Mutating a nanobody against a plant NAC domain protein

The starting design is a 125-residue nanobody with this sequence: EVQLVESGGGLVEAGGSLRLSCVASGLVKSIKIMAWFRQVPGQEREFVSHIYLKTGTPYYADSVKGRFTISRDNAKNAMYLQMNELKPDDTAVYYCAAPASIKDSSGTSVRKKFWGQGTQVTVSS

Its target is NAC domain-containing protein 79-like from Rubiaceae, possibly a single domain of it: MRFRPTDEELIRDYLRLRFWDLPITPAGIINDENVYNYPPDLLRKRWCGHDDRRMYFFTNLEMKDKSIINARHSVGEVGYWKATQAQAKITKNHPTLGTKTPLSYYKFVLDKNGKKVGRKQNWLMQEYTLPDNRSLDGELVLCVVYSHEKGKKKLPS

The two are predicted to dock like this:
């Protein structure tokens, strides 16, 4: 397993380069995909062949509503991603390099009253951002998508 | 719609200092970050430093950290690069860059990266 960038490396060597439209080597190591267009099972099928544990995507967030009600990103009619904690700053010897936000995937199901509710799934995401880079056209983010394994095995950082 | 104009380049002996300026004009309200890049002929542009205009938070490439200081003056729509302890390897054309939102021909806002014309920095040994 050779591709395991740190939080700092993801910001410095990938997200920042992509933000400035600079080449990333090797080409295609992080794929351009709106992760919010597909449930994570389908994301994996689209990206099979890189790393079986983690998928890496560049996504442009649509910035229609800066409030981001419930910190949710819908995935069509089938589910949504929800932030599990507030943004964390990524710093090394000052200044702040960027932020990351952990998210969990929820699938829509019906409760006993037939009401649509979200059921937490084993899919996790870390969403990396550059400080203060939002615009009306969206915000470029780097998304790391992976499944949470049974038996409490931690993924290496 | 956005113009970036660099100044302050020149010839300097190794160990010397220069201060580069970049002034933005036009539709500058959407500019939230400005950057310095440099380029040696025959090579790709190399990232040097950027600054977030709201907070003044800087970021530097490892090759210049500790020697270069980026700053801004929001009242003048300006960004600066103080370059100290210059080395021959710092010789390059230095470019100012900024992303900004502009309207396309249909009136839709699009985000575009704007670049200045560049200013030559030459460090003699």
């Amino acid at each position: 397993m050779r591709f395991r960038p740190t939080d700092e490396e993801l910001i410095r060597d990938y997200l920042r380069l992509r933000f400035w439209d600079l080449p990333i080597t090797p080409a295609g190591i992080i794929n351009d995909e709106n992760v919010y267009n597909y449930p994570p099972d389908l994301l994996r099928k689209r990206w099979c062949g890189h790393d079986d544990r983690r998928m890496y995507f560049f996504t442009n967030l649509e910035m229609k509503d800066k409030s981001i009600i419930n910190a949710r990103h819908s995935v069509g009619e089938v589910g949504y991603w929800k932030a599990t904690q507030a943004q964390a700053k990524i710093t090394k010897n000052h200044p702040t390099l960027g932020t990351k936000t952990p998210l969990s995937y929820y699938k829509f199901v019906l409760d006993k009253n037939g009401k649509k509710v979200g059921r937490k799934q084993n899919w996790l995401m870390q969403e990396y951002t550059l400080p203060d880079n939002r615009s009306l056209d969206g915000e470029l983010v780097l998304c790391v998508v992976y499944s949470h394994e049974k038996g409490k095995k931690k993924l290496p950082s | 719609e956005v113009q970036l104009v660099e100044s302050g380049g020149g010839l300097v002996e190794a160990g010397g200092s220069l201060r580069l300026s970049c002034v933005a004009s036009g539709l500058v309200k959407s500019i939230k970050i400005m950057a310095w890049f440099r380029q040696v002929p025959g090579q790709e542009r190399e990232f040097v430093s950027h600054i977030y205009l709201k907070t003044g938070t800087p970021y530097y490439a490892d090759s210049v950290k500790g020697r270069f200081t980026i700053s801004r003056d929001n009242a003048k729509n300006a960004m600066y690069l103080q370059m100290n302890e210059l080395k021959p390897d710092d010789t390059a054309v230095y470019y100012c860059a900024a992303p900004a939102s502009i309207k396309d021909s249909s009136g839709t806002s699009v985000r575009k990266k704007f670049w200045g014309q560049g200013t030559q920095v030459t460090v003699s040994s």

All structures and binding outcomes here are computed predictions, not measurements. Numbering runs sequentially along each chain, without an antibody scheme.

The nanobody gathers around Phe19 and Trp20 on a target helix. Binder Ile33 (CDR1) and Pro99 (CDR3) touch both rings, while binder Ala35, Phe37, Ala97 and Lys113 also meet Trp20. CDR2 reaches target Arg16, Pro95, Leu97 and Pro131. Each trial mutates the parent sequence, meaning the best binder so far, and is compared with it.

Problem 1. Binder Ala35 rests against target Trp20, and binder Tyr59 against target Arg12, Arg16 and Leu97. Might A35E/Y59W be expected to bind more poorly?

Solution. Yes, far poorer binding is expected, and no reliable pose emerges. Burying a charge beside tryptophan may be costly, although the larger ring at 59 could contribute. The parent sequence stands.

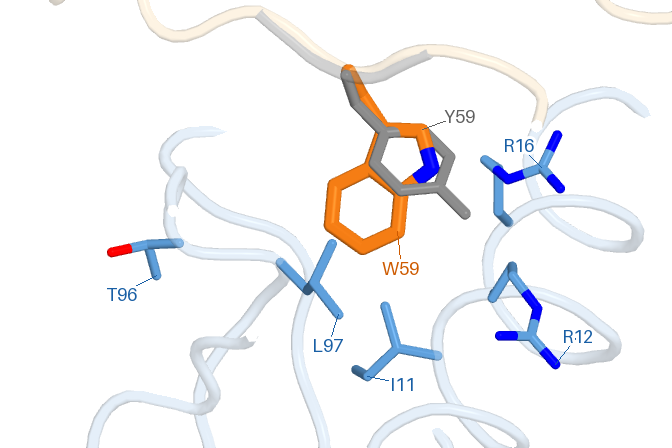
Y59W overlaid on the earlier pose near target Arg12, Arg16 and Leu97, with the old side chain gray, the new orange and target residues blue. The close-ups each come from a single predicted structure, whose polar contacts are dashed; the text counts only contacts that most of the models share.

Problem 2. Binder Ala35 touches target Trp20, while Tyr52 in CDR2 lies on target Pro131. Could A35D/Y52K boost predicted affinity?

Solution. No, it likely reduces binding greatly, and is discarded. The binder cannot be placed with confidence. Both mutations put charge against largely nonpolar rings, so either could be responsible.

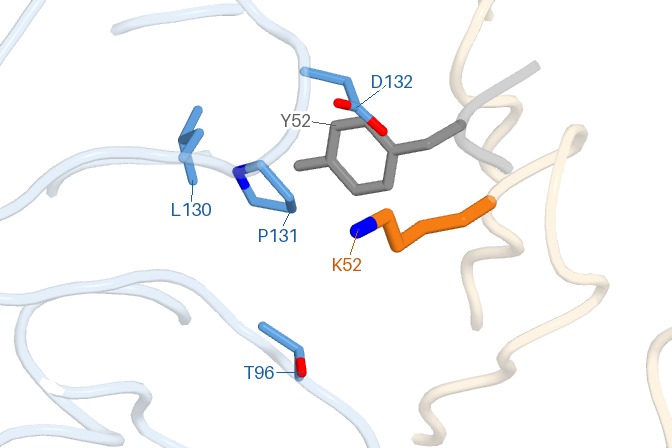
Y52K beside target Pro131 and Asp132.

Problem 3. Binder Ile33 contacts target Phe19 and Trp20, binder Tyr52 meets target Pro131, and Val110 in CDR3 grazes target Asp137. Pick the word for the predicted binding of I33D/Y52S/V110F: stronger or weaker?

Solution. Weaker in the prediction, with no dependable pose, so none is kept. Lost hydrophobic packing at 33 or 52 is a plausible cause.

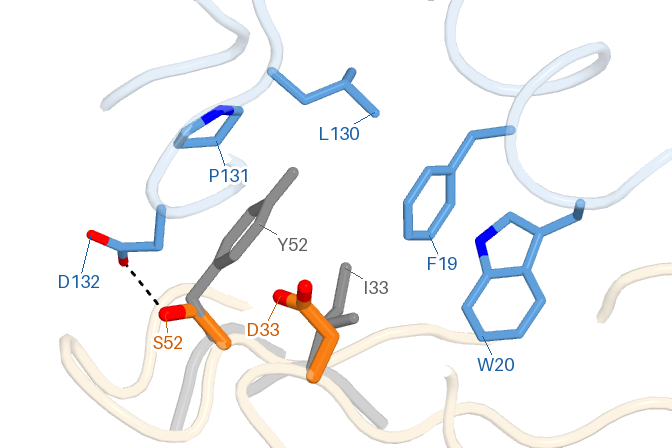
I33D/Y52S with target Phe19, Trp20 and Pro131.

Problem 4. Ala97, at the base of CDR3, sits against target Trp20. Characterise the predicted binding outcome of A97F.

Solution. Impaired binding is predicted, and the pose becomes uncertain. Phenylalanine probably takes up room that the target's tryptophan needs. Alanine stays.

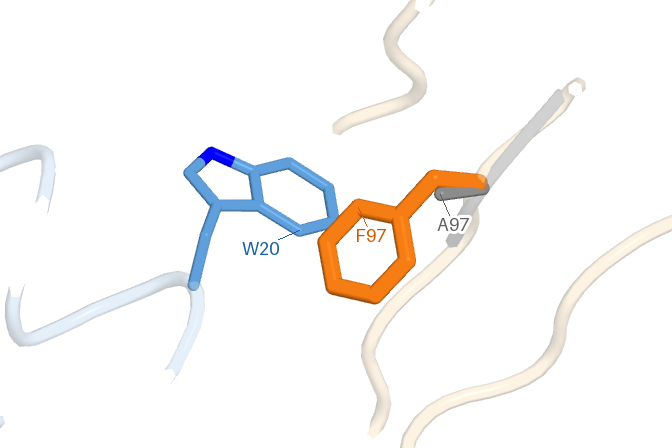
A97F overlaid on the earlier pose beside target Trp20.

Problem 5. Lys32 in CDR1 only brushes target Asp132, as Ala98 in CDR3 does target Trp20. How is modelled binding affected by K32R/A98W?

Solution. Positively, in the model, and both join the parent sequence. Binder Arg32 hydrogen-bonds to the backbone of target Asp132, touches target Leu136 and forms a salt bridge with target Glu139. Binder Trp98 makes no lasting contact. Arginine's broad, positive tip seems suited to this acidic loop, but packing around target Trp20 also changes, so the new tryptophan may help indirectly.

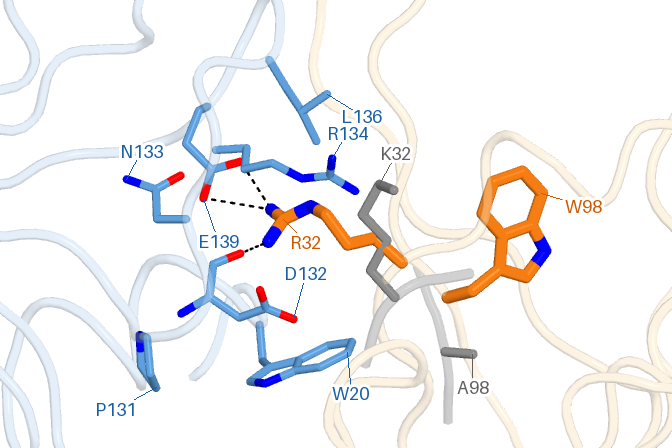
K32R/A98W with target Trp20, Asp132, Leu136 and Glu139.

Problem 6. Lys54 in CDR2 scarcely reaches target Asp132. Explain briefly how K54S changes predicted binding.

Solution. It leaves predicted binding about as is. Serine hydrogen-bonds to target Asp132, but may merely replace a bond to water. Lysine remains.

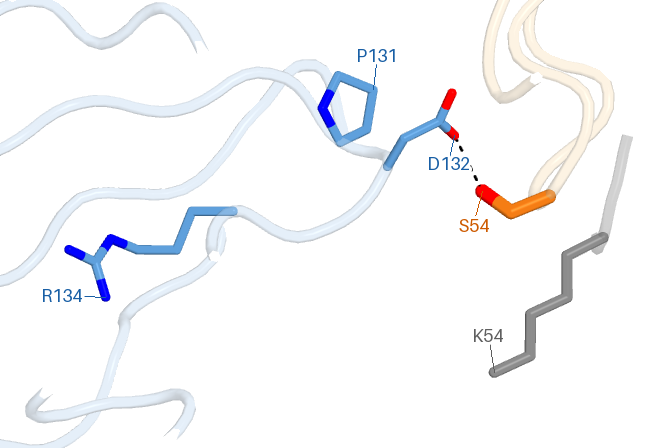
K54S near target Pro131, Asp132 and Arg134.

Problem 7. Binder Tyr52 lies on target Pro131 and Asp132, hydrogen-bonding to the proline's backbone. Binder Tyr59 meets target Arg16 and Leu97, and binder Pro99 meets target Phe19 and Trp20. Might Y52F/Y59K/P99N be expected to bind more poorly?

Solution. Yes, poorer binding is expected, and the set is dropped. The pose shifts: phenylalanine loses target Pro131, lysine only skims target Pro95 and Thr96, and asparagine loses target Trp20. Any of these losses could matter.

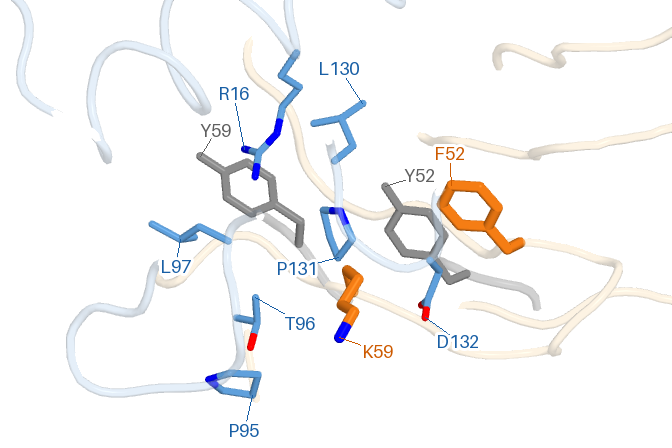
Y52F/Y59K with target Arg16, Leu97, Pro131 and Asp132.

Problem 8. Ala35 in CDR1 offers target Trp20 just a methyl group. Could A35R boost predicted affinity?

Solution. No, it likely reduces binding sharply, leaving no credible pose. Together with the earlier acidic substitutions, this suggests a site intolerant of bulk or charge. Alanine is retained.

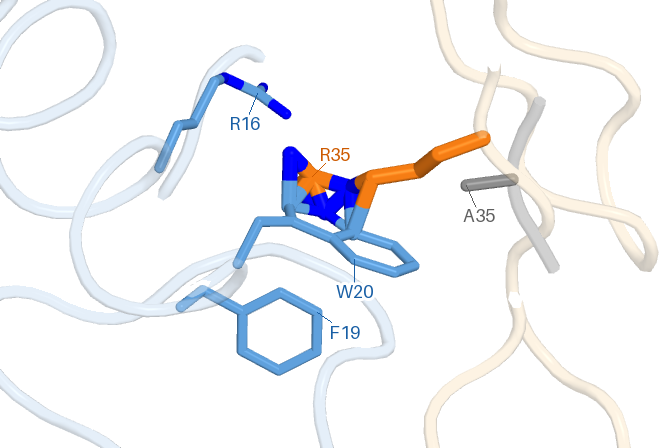
A35R beside target Arg16, Phe19 and Trp20.

Problem 9. Binder Tyr59 still touches target Arg16 and Leu97, and binder Pro99 target Phe19 and Trp20. Is predicted binding stronger or weaker with Y59L/P99A?

Solution. Stronger, as computed, and both carry forward. Leucine settles against target Pro95 and Leu97, while alanine keeps both aromatic contacts. Binder framework residues Glu44 and Arg45 now reach target Pro23 and Leu22, respectively. Smaller nonpolar side chains may allow closer seating, though neither mutation is tested alone.

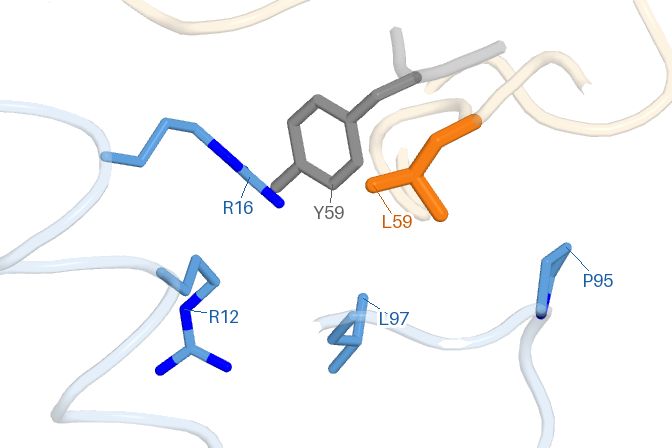
Y59L among target Arg16, Pro95 and Leu97.

Problem 10. Binder Arg32 forms salt bridges with target Asp132 and Glu139, close to the target's like-charged Arg134. Binder Ala97 touches target Trp20, and Ser109 in CDR3 touches target Asp137. Characterise the predicted outcome of R32E/A97I/S109N.

Solution. Severely impaired binding is predicted, so the parent sequence stands. In a different pose, glutamate pairs with target Arg16 and meets target Trp20, isoleucine just grazes target Leu22, and asparagine has no consistent partner. Repulsion from the acidic loop and crowding at 97 are both possible causes.

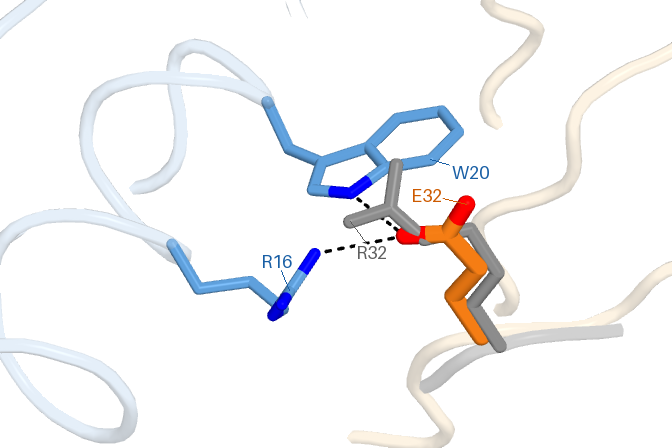
R32E near target Arg16 and Trp20, with the old binder overlaid on the new pose.

Problem 11. Arg111 in CDR3 lies against target Phe19 and Leu140, hydrogen-bonding to the target's Asn60 and Gly138 backbone. How is modelled binding affected by R111W?

Solution. It isn't, really, in the model, so arginine stays. Tryptophan rests on target Phe19 and Leu136, and its nonpolar surface may roughly repay the lost hydrogen bonds.

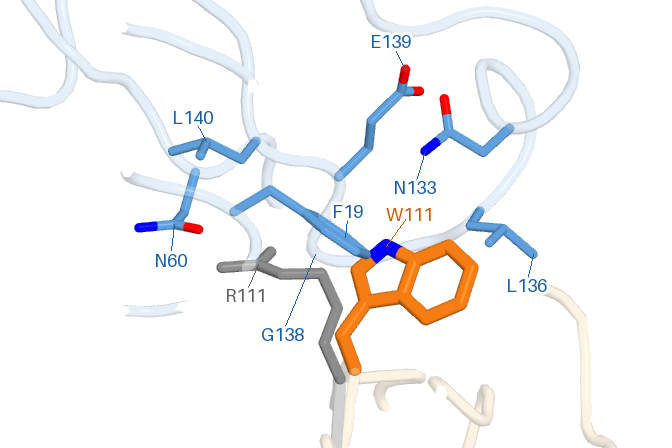
R111W with target Phe19, Asn60, Leu136 and Gly138.

Problem 12. Binder Arg32 pairs with target Asp132 and Glu139, binder Tyr52 covers target Pro131 and Asp132, and binder Lys54 has no regular partner. Explain briefly how R32N/Y52D/K54V changes predicted binding.

Solution. It erodes predicted binding heavily and is set aside. The pose moves, asparagine hydrogen-bonds to target Asp132, and the other two make only glancing contact. Removing two positive charges and adding a negative one probably suits the acidic loop poorly.

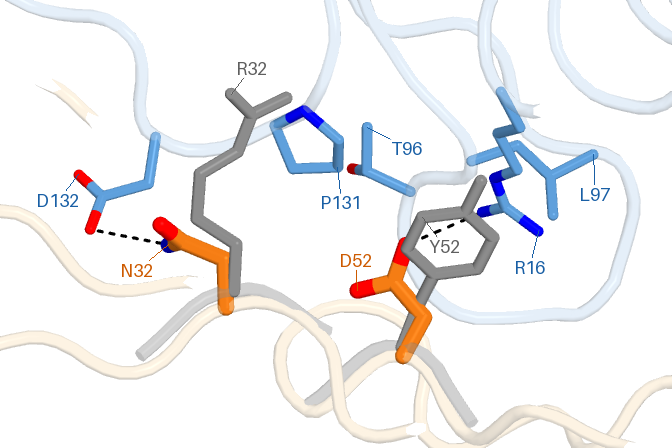
R32N/Y52D near target Pro131 and Asp132, with the old binder overlaid on the new pose.

Problem 13. Binder Ser109 sits against target Asp137. Might S109E be expected to bind more poorly?

Solution. No; predicted binding is similar, and serine stays. Glutamate hardly touches target Asp137, perhaps avoiding repulsion by facing the solvent.

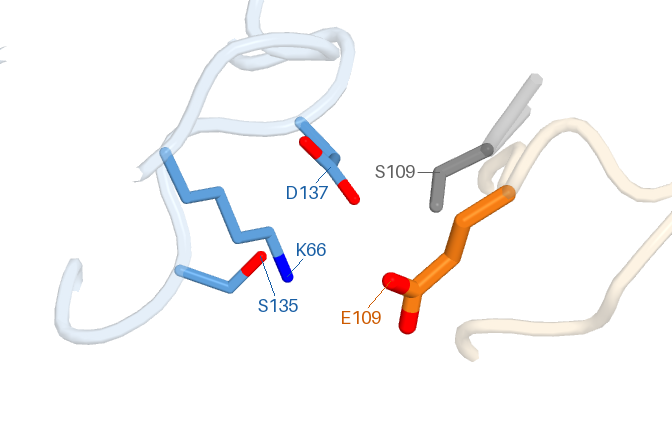
S109E near target Lys66, Ser135 and Asp137.

Problem 14. Binder Tyr52 contacts target Pro131 and Asp132, and binder Ala97 contacts target Trp20. Could Y52V/A97E boost predicted affinity?

Solution. No, it likely reduces binding greatly, with no trustworthy pose, and neither is kept. Glutamate may crowd the tryptophan and bury a charge, while valine lacks tyrosine's reach.

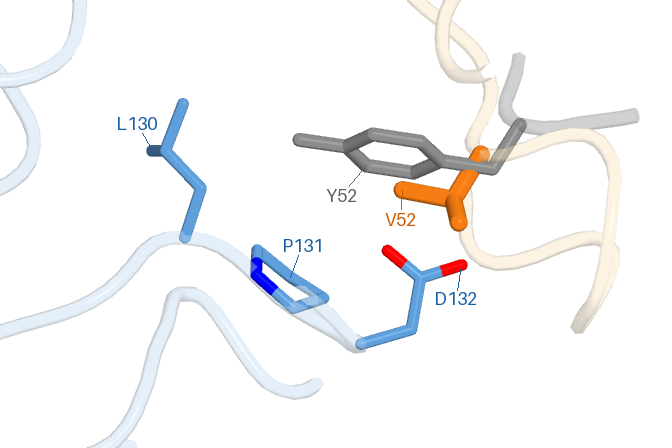
Y52V beside target Leu130, Pro131 and Asp132.

Problem 15. Binder Ile33 leans on target Phe19 and Trp20. Pick the word for the predicted binding of I33V: stronger or weaker?

Solution. Stronger, by prediction, and valine enters the parent sequence. It keeps both contacts with one carbon fewer. Binder Lys54 and Thr57 gain contact with target Asp132 and Pro95, respectively, while binder Arg32 trades its salt bridge to target Asp132 for a hydrogen bond to the backbone of target Pro131. The trim may ease a tight fit.

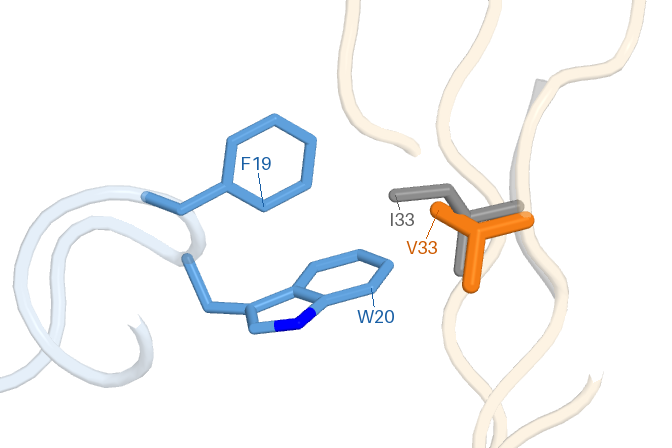
I33V against target Phe19 and Trp20.

Problem 16. Binder Val33 now touches target Phe19 and Trp20. Characterise the predicted outcome of V33E.

Solution. Greatly impaired binding is predicted, so valine remains. Glutamate keeps target Phe19 but loses target Trp20. A carboxylate probably pays dearly for shedding water beside these rings, consistent with the trial containing I33D.

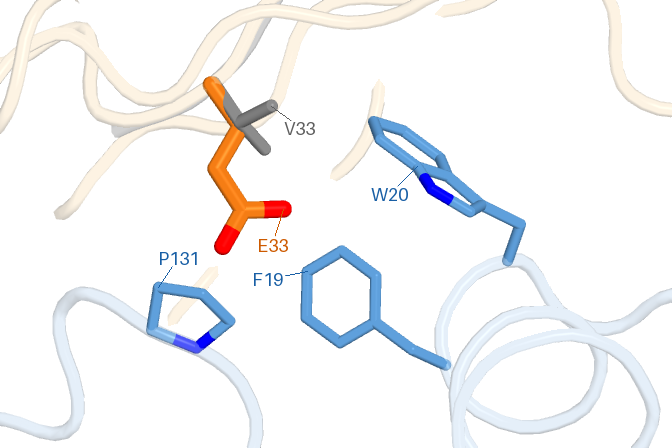
V33E with target Phe19, Trp20 and Pro131.

Problem 17. In CDR3, Ile102 has no stable target contact and Ser109 brushes target Asp137. Binder Arg111 touches target Phe19 and hydrogen-bonds to target Asn60 and Gly138. How is modelled binding affected by I102W/S109T/R111W?

Solution. Positively, in the model, and all three are kept. Binder Thr109 hydrogen-bonds backbone to backbone with target Asp137 and rests on target Gly138. Binder Trp111 lies on target Phe19, while binder Trp102 finds no lasting partner. Branched threonine may favor the extended shape that backbone pairing needs. R111W alone was neutral in an earlier parent sequence, but the credit here cannot be divided.

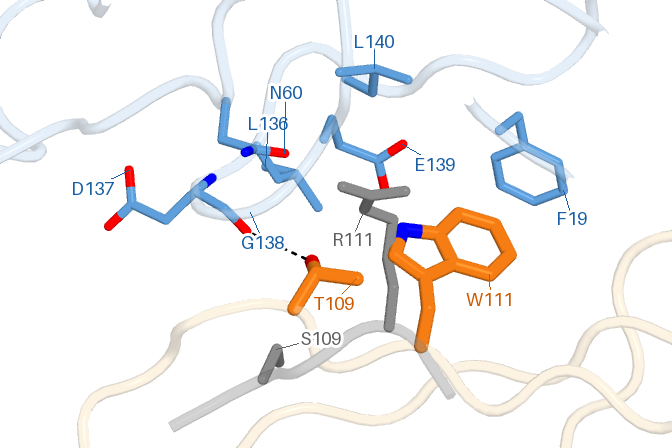
S109T/R111W with target Phe19, Asp137 and Gly138.

The best design overall carries K32R/I33V/Y59L/A98W/P99A/I102W/S109T/R111W. It has a confidently modelled interface and is predicted to bind far better than the start: EVQLVESGGGLVEAGGSLRLSCVASGLVKSIRVMAWFRQVPGQEREFVSHIYLKTGTPLYADSVKGRFTISRDNAKNAMYLQMNELKPDDTAVYYCAWAASWKDSSGTTVWKKFWGQGTQVTVSS

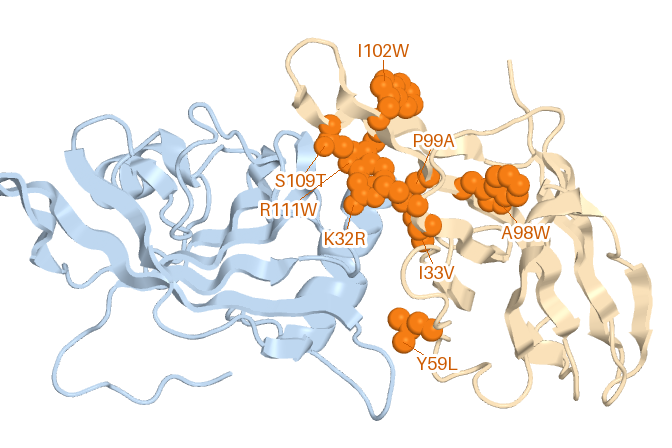
The final complex, with the target pale blue, the binder pale orange and side chains that differ from the start as orange spheres.

The predictions favor a roomy, nonpolar cradle for target Phe19 and Trp20: valine at binder position 33 and alanines at 35, 97 and 99, bordered by binder Phe37, Trp111, Lys113 and Trp115. Around it, they favor binder Arg32 facing target Asp132 and Glu139, binder Tyr52 over target Pro131, binder Leu59 on target Pro95 and Leu97, and binder Thr109 along the backbone of target Asp137, although these four preferences rest on combined mutations. Binder positions 54, 109 and 111 tolerate some variety. The predictions argue against charge at 33, added bulk or charge at 35 and 97, and acidic residues at 32 or 52.